# Shaping a minibinder's interface with a Caldisphaera protein

The target is a putative metal-dependent protease of the PAD1/JAB1 superfamily, from Caldisphaera.

Target sequence: MKIVLGNLSIFLNLLLKFEEESAGLLIGSTKDDIIYPIIAMPVENVLKSRVEFLANPYDMVVGHMVAENYKLSVVSLYHTHPYGMPIPSNKDINGMKMWPIPWIIISRKGIRAWILKEDDKPIELELS

Starting binder: RPLVLLFVQDPDGDLLVIAKNPFGDPDDPDTAITDDDVDAVVDFLVEDLGIDPDNIFVNEEDLGQGILPIRIRQN

Predicted complex (target, then binder):
Amino acid sequence: MKIVLGNLSIFLNLLLKFEEESAGLLIGSTKDDIIYPIIAMPVENVLKSRVEFLANPYDMVVGHMVAENYKLSVVSLYHTHPYGMPIPSNKDINGMKMWPIPWIIISRKGIRAWILKEDDKPIELELS
Amino acid sequence: RPLVLLFVQDPDGDLLVIAKNPFGDPDDPDTAITDDDVDAVVDFLVEDLGIDPDNIFVNEEDLGQGILPIRIRQN
Repeated sequence: MKIVLGNLSIFLNLLLKFEEESAGLLIGSTKDDIIYPIIAMPVENVLKSRVEFLANPYDMVVGHMVAENYKLSVVSLYHTHPYGMPIPSNKDINGMKMWPIPWIIISRKGIRAWILKEDDKPIELELS
Repeated sequence: RPLVLLFVQDPDGDLLVIAKNPFGDPDDPDTAITDDDVDAVVDFLVEDLGIDPDNIFVNEEDLGQGILPIRIRQN
């Protein structure tokens, strides 16, 4: 499984302007085990007092509505670690159990993609 | 009233931003994007994301439909 960000990486890096964690949805398609995000849709982080990302259920509904209007699907979640590493925290792993699709984590040290395996171990995905 | 921002990659390498009322209805003027909404979105792009205003091109033709396309030129 591989993710091809293209020019969306430019937008994702702009999110590092915020000192607080930013989060959102990637909307696109999947073909032959390759994920092609087309749209990034920022969402509110409802757990602002924590480092944990947890997408608001209302935002997930809106994200799926937007995806369906464009004949696409929600293919990934993203969030930033403005002052950390682009790797999942324990809180991120808990969120990945709820939303077991690829997660993209952006930091000043890079952008990396992760998926949770059956033993709750995050495995890095190829990202270009 | 609630606007989402969609950051869409363009084949030409620019970034397209669509501000959208996801419940927008051209028959319901309460779902239209207002001039104050336009100012707020542009201010977010410039002030919060740091995008050069000279690279921002706004299309206001579809505000009544709850759609505000904005093109951001990449070098």

All structures and binding changes here are computer predictions, not laboratory measurements.

## The binder's first strand and its surroundings

How does the p.Leu6Met + p.Ile18Val mutant stack up against the running best, for now the starting binder?

Prediction: Behind it. In the binder's first strand, Leu6 nestles against target Ile39, Met41 and Val66, whereas Met6 misses Met41. In the second strand, shortening Ile18 to valine removes a faint touch on target Tyr70. Either loss could matter.

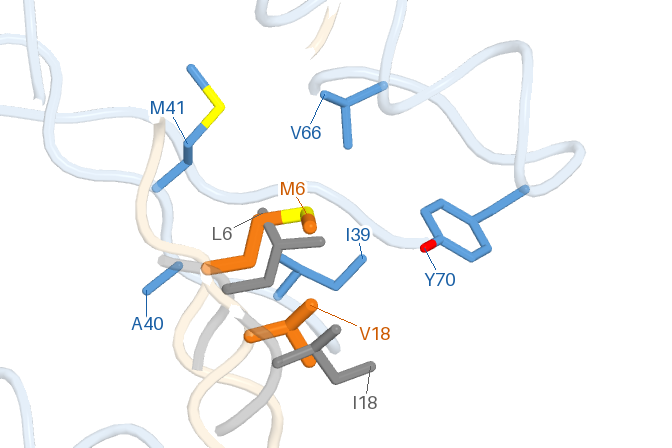
The p.Leu6Met + p.Ile18Val swaps near target Ile39, Met41, Val66 and Tyr70, with old side chains gray, new ones orange and target residues blue. Throughout, dashed lines are the polar contacts of just the one model drawn; some don't hold up in repeat predictions, and the text doesn't count them.

Does p.Asp25Leu + p.Ile67Val render the binder less effective at binding the target?

Prediction: No, it is about equally effective. Neither loop position holds a lasting target contact, before or after, which may explain why even removing a charge matters little. Binder Leu6 gains contact with target Tyr70, but the running best stays.

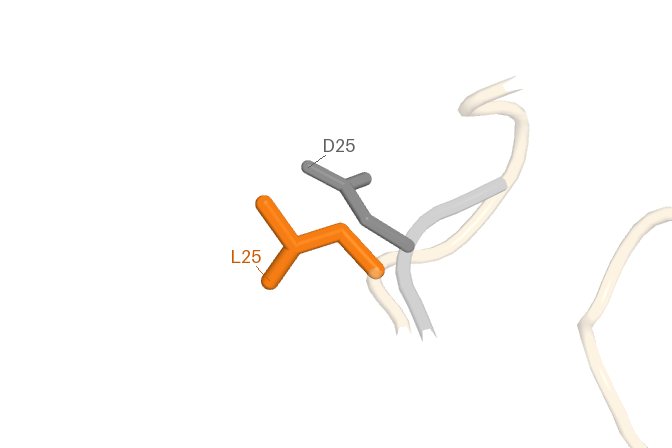
The p.Asp25Leu swap, with no target residue close enough to draw.

Can the p.Phe7Met + p.Gln9Glu mutant out-bind the running best?

Prediction: No, it falls far short. No reliable bound structure emerges. Originally, binder Phe7 rests against target Phe11 and Pro42, while Gln9 hydrogen-bonds to the backbone of target Leu5, Asn7 and Pro37. Methionine lacks the flat ring, and glutamate lacks the amide that donates hydrogen bonds, so both swaps are suspects.

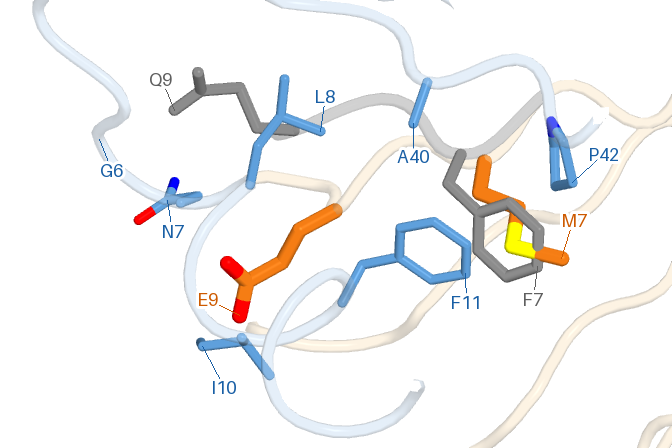
The p.Phe7Met + p.Gln9Glu swaps beside target Asn7, Leu8, Phe11 and Pro42.

Is the p.Val4Phe + p.Gly13Lys mutant an improvement over the running best?

Prediction: No, it's a step backward. Binder Val4 lies against target Met41, and Phe4 extends to Tyr58 and Val62 as well. Lys13, in the second strand, only grazes target Asn7, as glycine does. The added contacts don't explain the decline, though the ring may crowd its site or the binder may need glycine's flexibility.

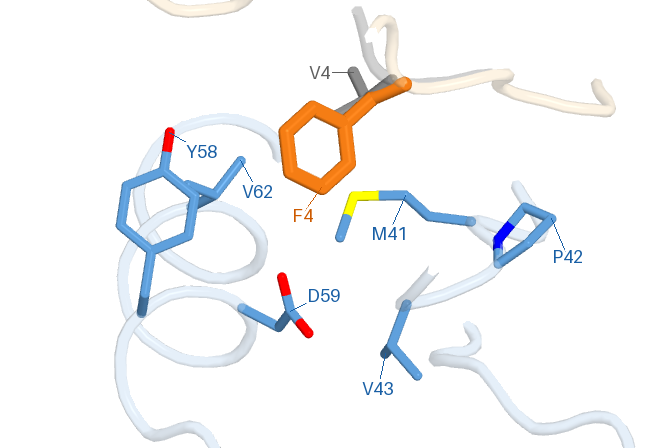
The p.Val4Phe swap among target Met41, Tyr58 and Val62.

Does p.Leu6Thr + p.Gln9Asp make this a weaker binder of the target?

Prediction: Yes, much weaker. The model cannot place this mutant convincingly. Threonine is smaller and more polar than leucine, plausibly a poor match for target Ile39, Met41 and Val66. Aspartate also shortens binder position 9 and adds a charge, but this pair alone cannot show which swap does the damage.

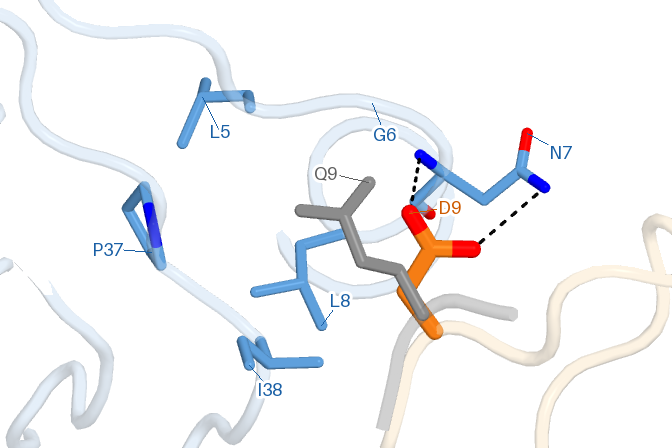
The p.Gln9Asp swap near target Leu5, Asn7, Pro37 and Ile38.

## Across the binder's first and second strands

How does p.Lys20Gln + p.Ile51Met compare with the running best on binding?

Prediction: Roughly level. Binder Gln20 skims target Asn69 and Tyr70 just as lysine does, so the positive charge seems dispensable. Met51 gives up the contact that loop residue Ile51 makes with target Leu14, perhaps offset by binder Leu6 meeting target Tyr70 and binder Gln9 settling against target Ile38. Neither swap is kept.

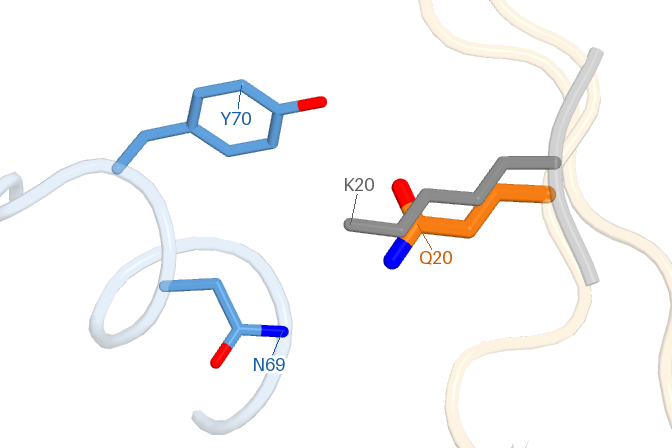
The p.Lys20Gln swap beside target Asn69 and Tyr70.

Does p.Gln9Asn + p.Ile18Met leave the binder less effective?

Prediction: Yes, less effective. The shorter Asn9 keeps hydrogen bonds to the backbone of target Leu5 and Asn7 but loses the one to Pro37. Binder Met18, like isoleucine, hardly reaches target Tyr70. Either swap could be responsible, and new contacts from binder Pro2 and Leu5 to target Leu54 and Leu47, respectively, do not compensate.

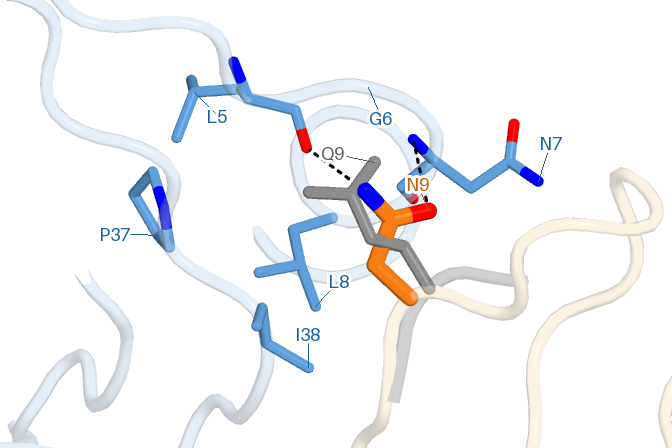
The p.Gln9Asn swap near target Leu5, Asn7 and Pro37.

Can p.Leu5Ala + p.Lys20Ile bind more tightly than the running best?

Prediction: No, it falls short. Binder position 5 only brushes target Ala40, Met41 and Pro42, whether leucine or alanine. Ile20 trades lysine's light contact with target Asn69 and Tyr70 for an equally light one with Val66. These small shifts explain little, but alanine may support the binder's own strand less well.

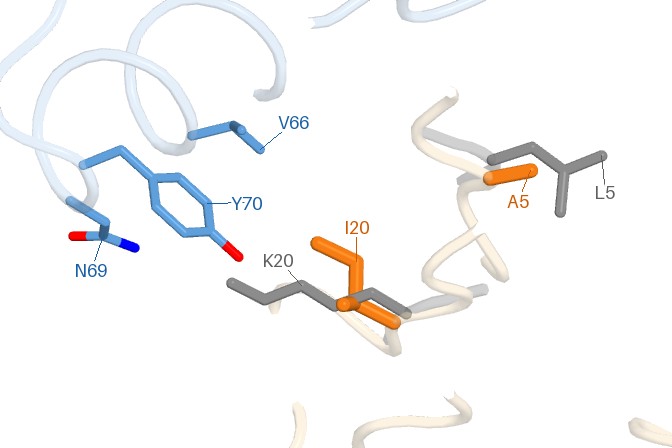
The p.Leu5Ala + p.Lys20Ile swaps, with target Val66, Asn69 and Tyr70.

Is p.Leu6Gln an improvement over the running best for binding the target?

Prediction: No, it's a step backward. Binder Gln6 still meets target Ile39 and Val66 and adds a hydrogen bond to Tyr70, but it loses Met41. This lone swap suggests that a hydrogen bond cannot repay the cost of putting a polar amide on a greasy patch.

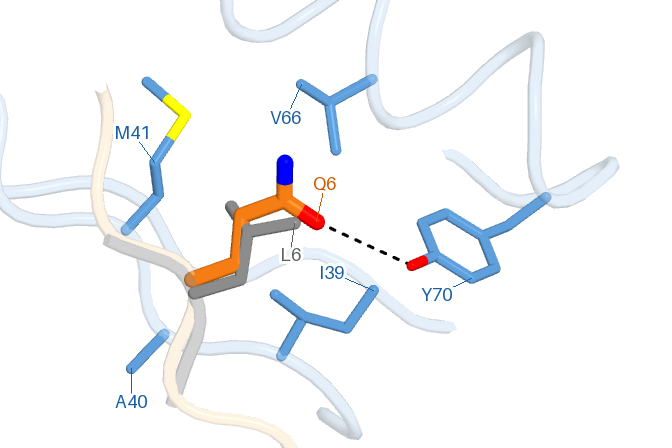
The p.Leu6Gln swap among target Ile39, Met41, Val66 and Tyr70.

Does p.Leu6Arg + p.Leu15Met weaken binding to the target?

Prediction: Yes, greatly. No credible complex is found. Arginine would bring a charge to the hydrophobic patch that binder Leu6 covers, which is usually costly and fits the other results at this position. The second swap may contribute too, since Leu15, in the second strand, leans on target Phe11.

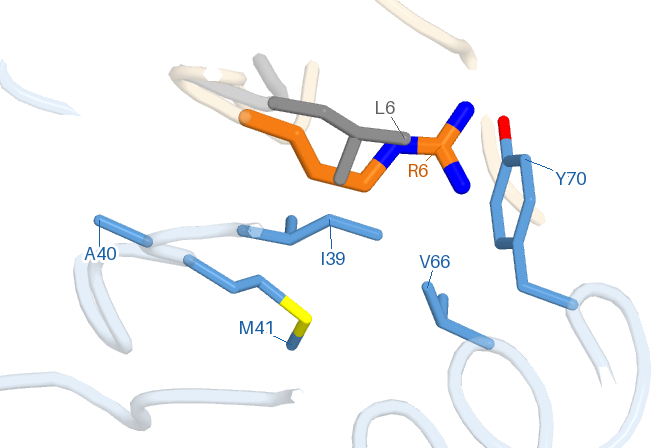
The p.Leu6Arg swap facing target Ile39, Met41 and Val66.

Where does the p.Leu5Trp + p.Gly13Ser mutant stand against the running best?

Prediction: Far behind it. Its placement on the target is too uncertain to read. Binder Leu5 and Gly13 touch the target only lightly, so their contacts offer little explanation. Tryptophan may be too bulky, or glycine may allow a backbone shape that both serine and lysine resist.

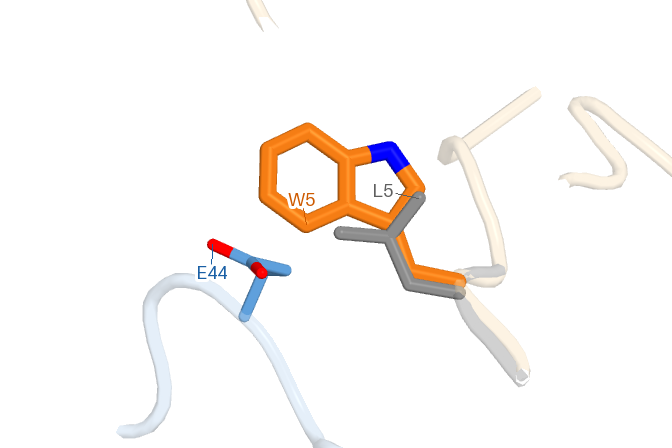
The p.Leu5Trp swap near target Glu44.

Does p.Ile18Leu render the binder less effective at binding the target?

Prediction: Yes, less effective. Both isomers merely graze target Tyr70, and binder Phe23 even gains contact with target Val62, so the cause may lie within the binder. Isoleucine branches close to the backbone, which suits strands. Valine does too but is smaller, and its mutant also trails, so size and shape may both count.

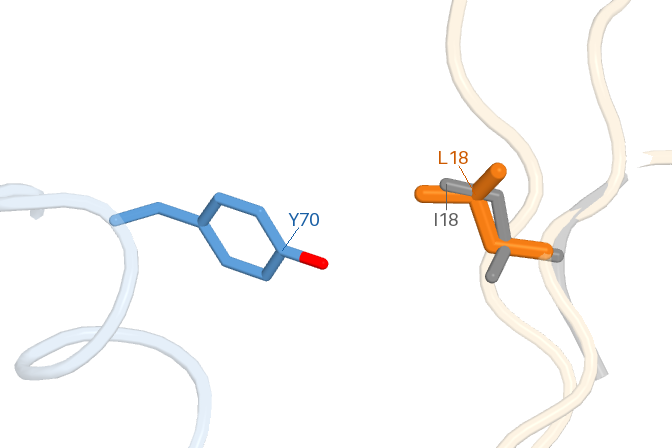
The p.Ile18Leu swap beside target Tyr70.

Can the p.Gln9Asp + p.Lys20Phe mutant out-bind the running best?

Prediction: Yes, it can, and it becomes the running best. Binder Asp9 gives up glutamine's hydrogen bonds to target Leu5 and Pro37, but bonds to both backbone and side chain of Asn7 and keeps its backbone pairing with Ile38. Phe20 replaces lysine's glancing contacts with a hydrophobic ring against target Val66, and binder Val4 gains target Val62.

Neither swap can claim sole credit. Still, Asp9 is evidently acceptable here, which points toward Thr6 as the trouble in their earlier pairing.

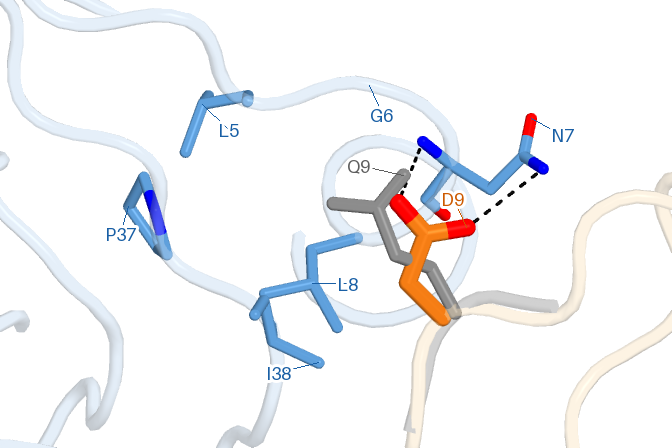
The p.Gln9Asp swap beside target Asn7, Leu8 and Ile38.

## The binder's tail, strands and helix

Is the p.Gln74Met mutant an improvement over the running best?

Prediction: Yes, an improvement, and it is carried forward. Near the binder's C-terminus, Gln74 scarcely touches target Ile10, while Met74 settles against it. Methionine is similar in length but nonpolar, so the gain from this lone swap probably reflects better coverage of a hydrophobic side chain.

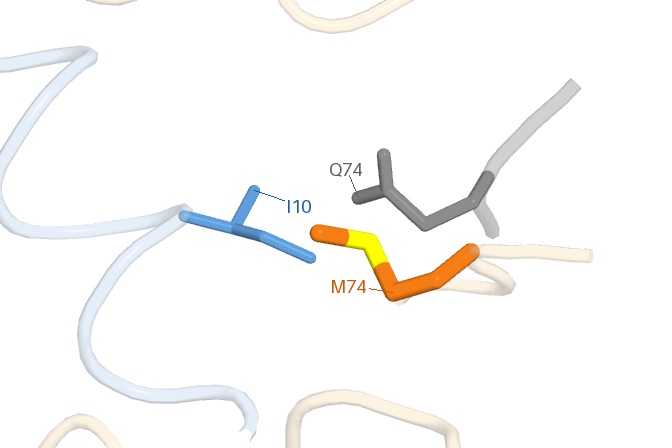
The p.Gln74Met swap next to target Ile10.

Does p.Phe7Trp + p.Ile18Tyr make this a weaker binder of the target?

Prediction: Yes, much weaker. Binder Trp7 retains phenylalanine's contacts with target Phe11 and Pro42 and its backbone hydrogen bond to Ala40. Tyr18 loses only isoleucine's faint touch on target Tyr70. That hardly explains so large a drop, though either larger ring could strain the fit or the binder's fold.

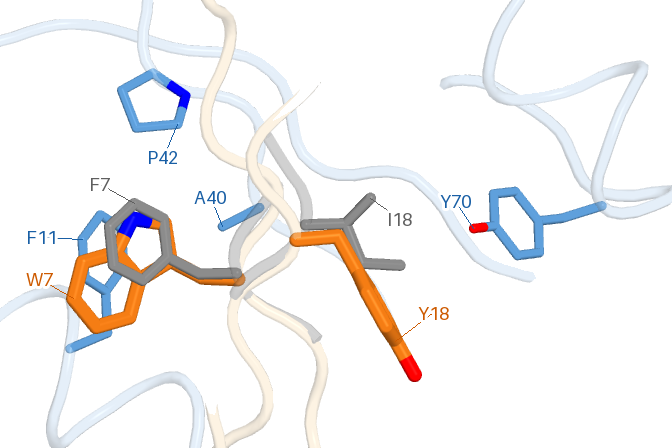
The p.Phe7Trp + p.Ile18Tyr swaps, with target Phe11, Ala40, Pro42 and Tyr70.

How does the p.Val46Thr + p.Pro69Ile mutant stack up against the running best?

Prediction: Ahead of it, so both swaps are kept. Neither binder position, 46 in the first helix or 69 in the fourth strand, has a lasting target contact before or after. The benefit may be indirect: isoleucine supplies the backbone NH that proline lacks and could steady the strand, although Thr46 may also play a part.

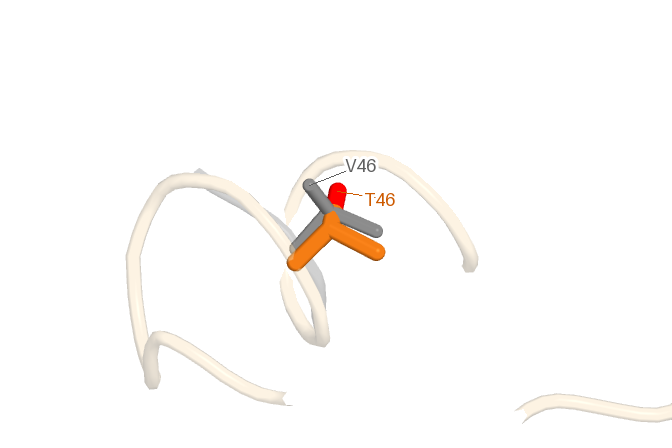
The p.Val46Thr swap, with no target residue near enough to show.

Does p.Val8Thr + p.Met74Phe leave the binder less effective?

Prediction: Yes, less effective. Binder Thr8 keeps valine's contact with target Ile39 and adds a hydrogen bond to the Ile38 backbone, while Phe74, like methionine, rests on target Ile10. Binder Leu15 picks up target Phe11, but Asp9 loses its hydrogen bonds to target Asn7 and its contact with Leu8. The new hydroxyl may disturb its neighbor, though Phe74 cannot be cleared.

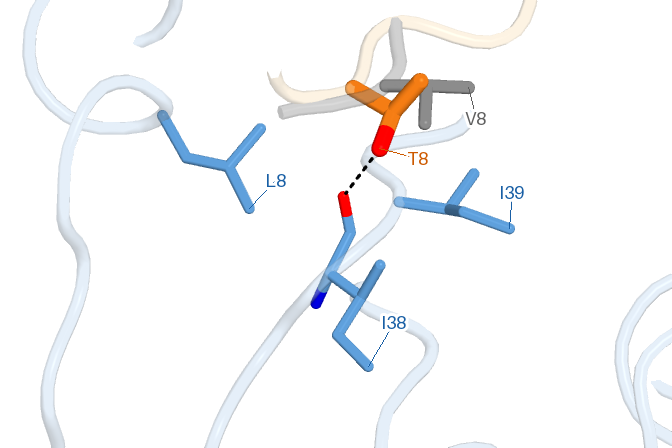
The p.Val8Thr swap beside target Leu8, Ile38 and Ile39.

## The whole interface

The best design carries p.Gln9Asp + p.Lys20Phe + p.Val46Thr + p.Pro69Ile + p.Gln74Met. It is predicted to bind far better than the starting binder, with a confidently modelled interface.

Final binder: RPLVLLFVDDPDGDLLVIAFNPFGDPDDPDTAITDDDVDAVVDFLTEDLGIDPDNIFVNEEDLGQGILIIRIRMN

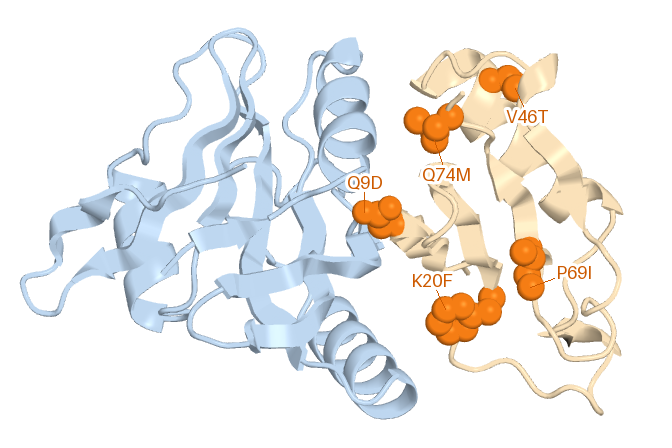
The final complex, with the target pale blue, the binder pale orange and side chains that differ from the start as orange spheres.

The predictions favor a binder whose first strand pairs with the target backbone, position 7 with Ala40 and position 9 with Ile38. Along that strand, they favor hydrophobic side chains of the original size: Val4 against target Met41 and Val62, Leu6 against Ile39, Met41 and Val66, Phe7 against Phe11 and Pro42, and Val8 against Ile39. Position 9 appears to suit a hydrogen-bonding side chain near target Asn7, with aspartate favored when accompanied by Phe20.

Around this strand, the favored design covers nonpolar surface. Binder Phe20 meets target Val66, Met74 meets Ile10, and Pro22 and Phe23 meet Val62 and Tyr58, while binder Phe44, Asp48, Leu49 and Ile51 lie over target Phe18 and Leu14. The predictions also favor keeping binder Ile18 and adding Thr46 with Ile69, despite their minimal target contact.

They argue against polar or charged residues at binder position 6 and, less surely because those swaps come in pairs, against bulkier rings at 4, 5 and 7 or replacing Gly13. An extra contact or hydrogen bond does not by itself promise better predicted binding.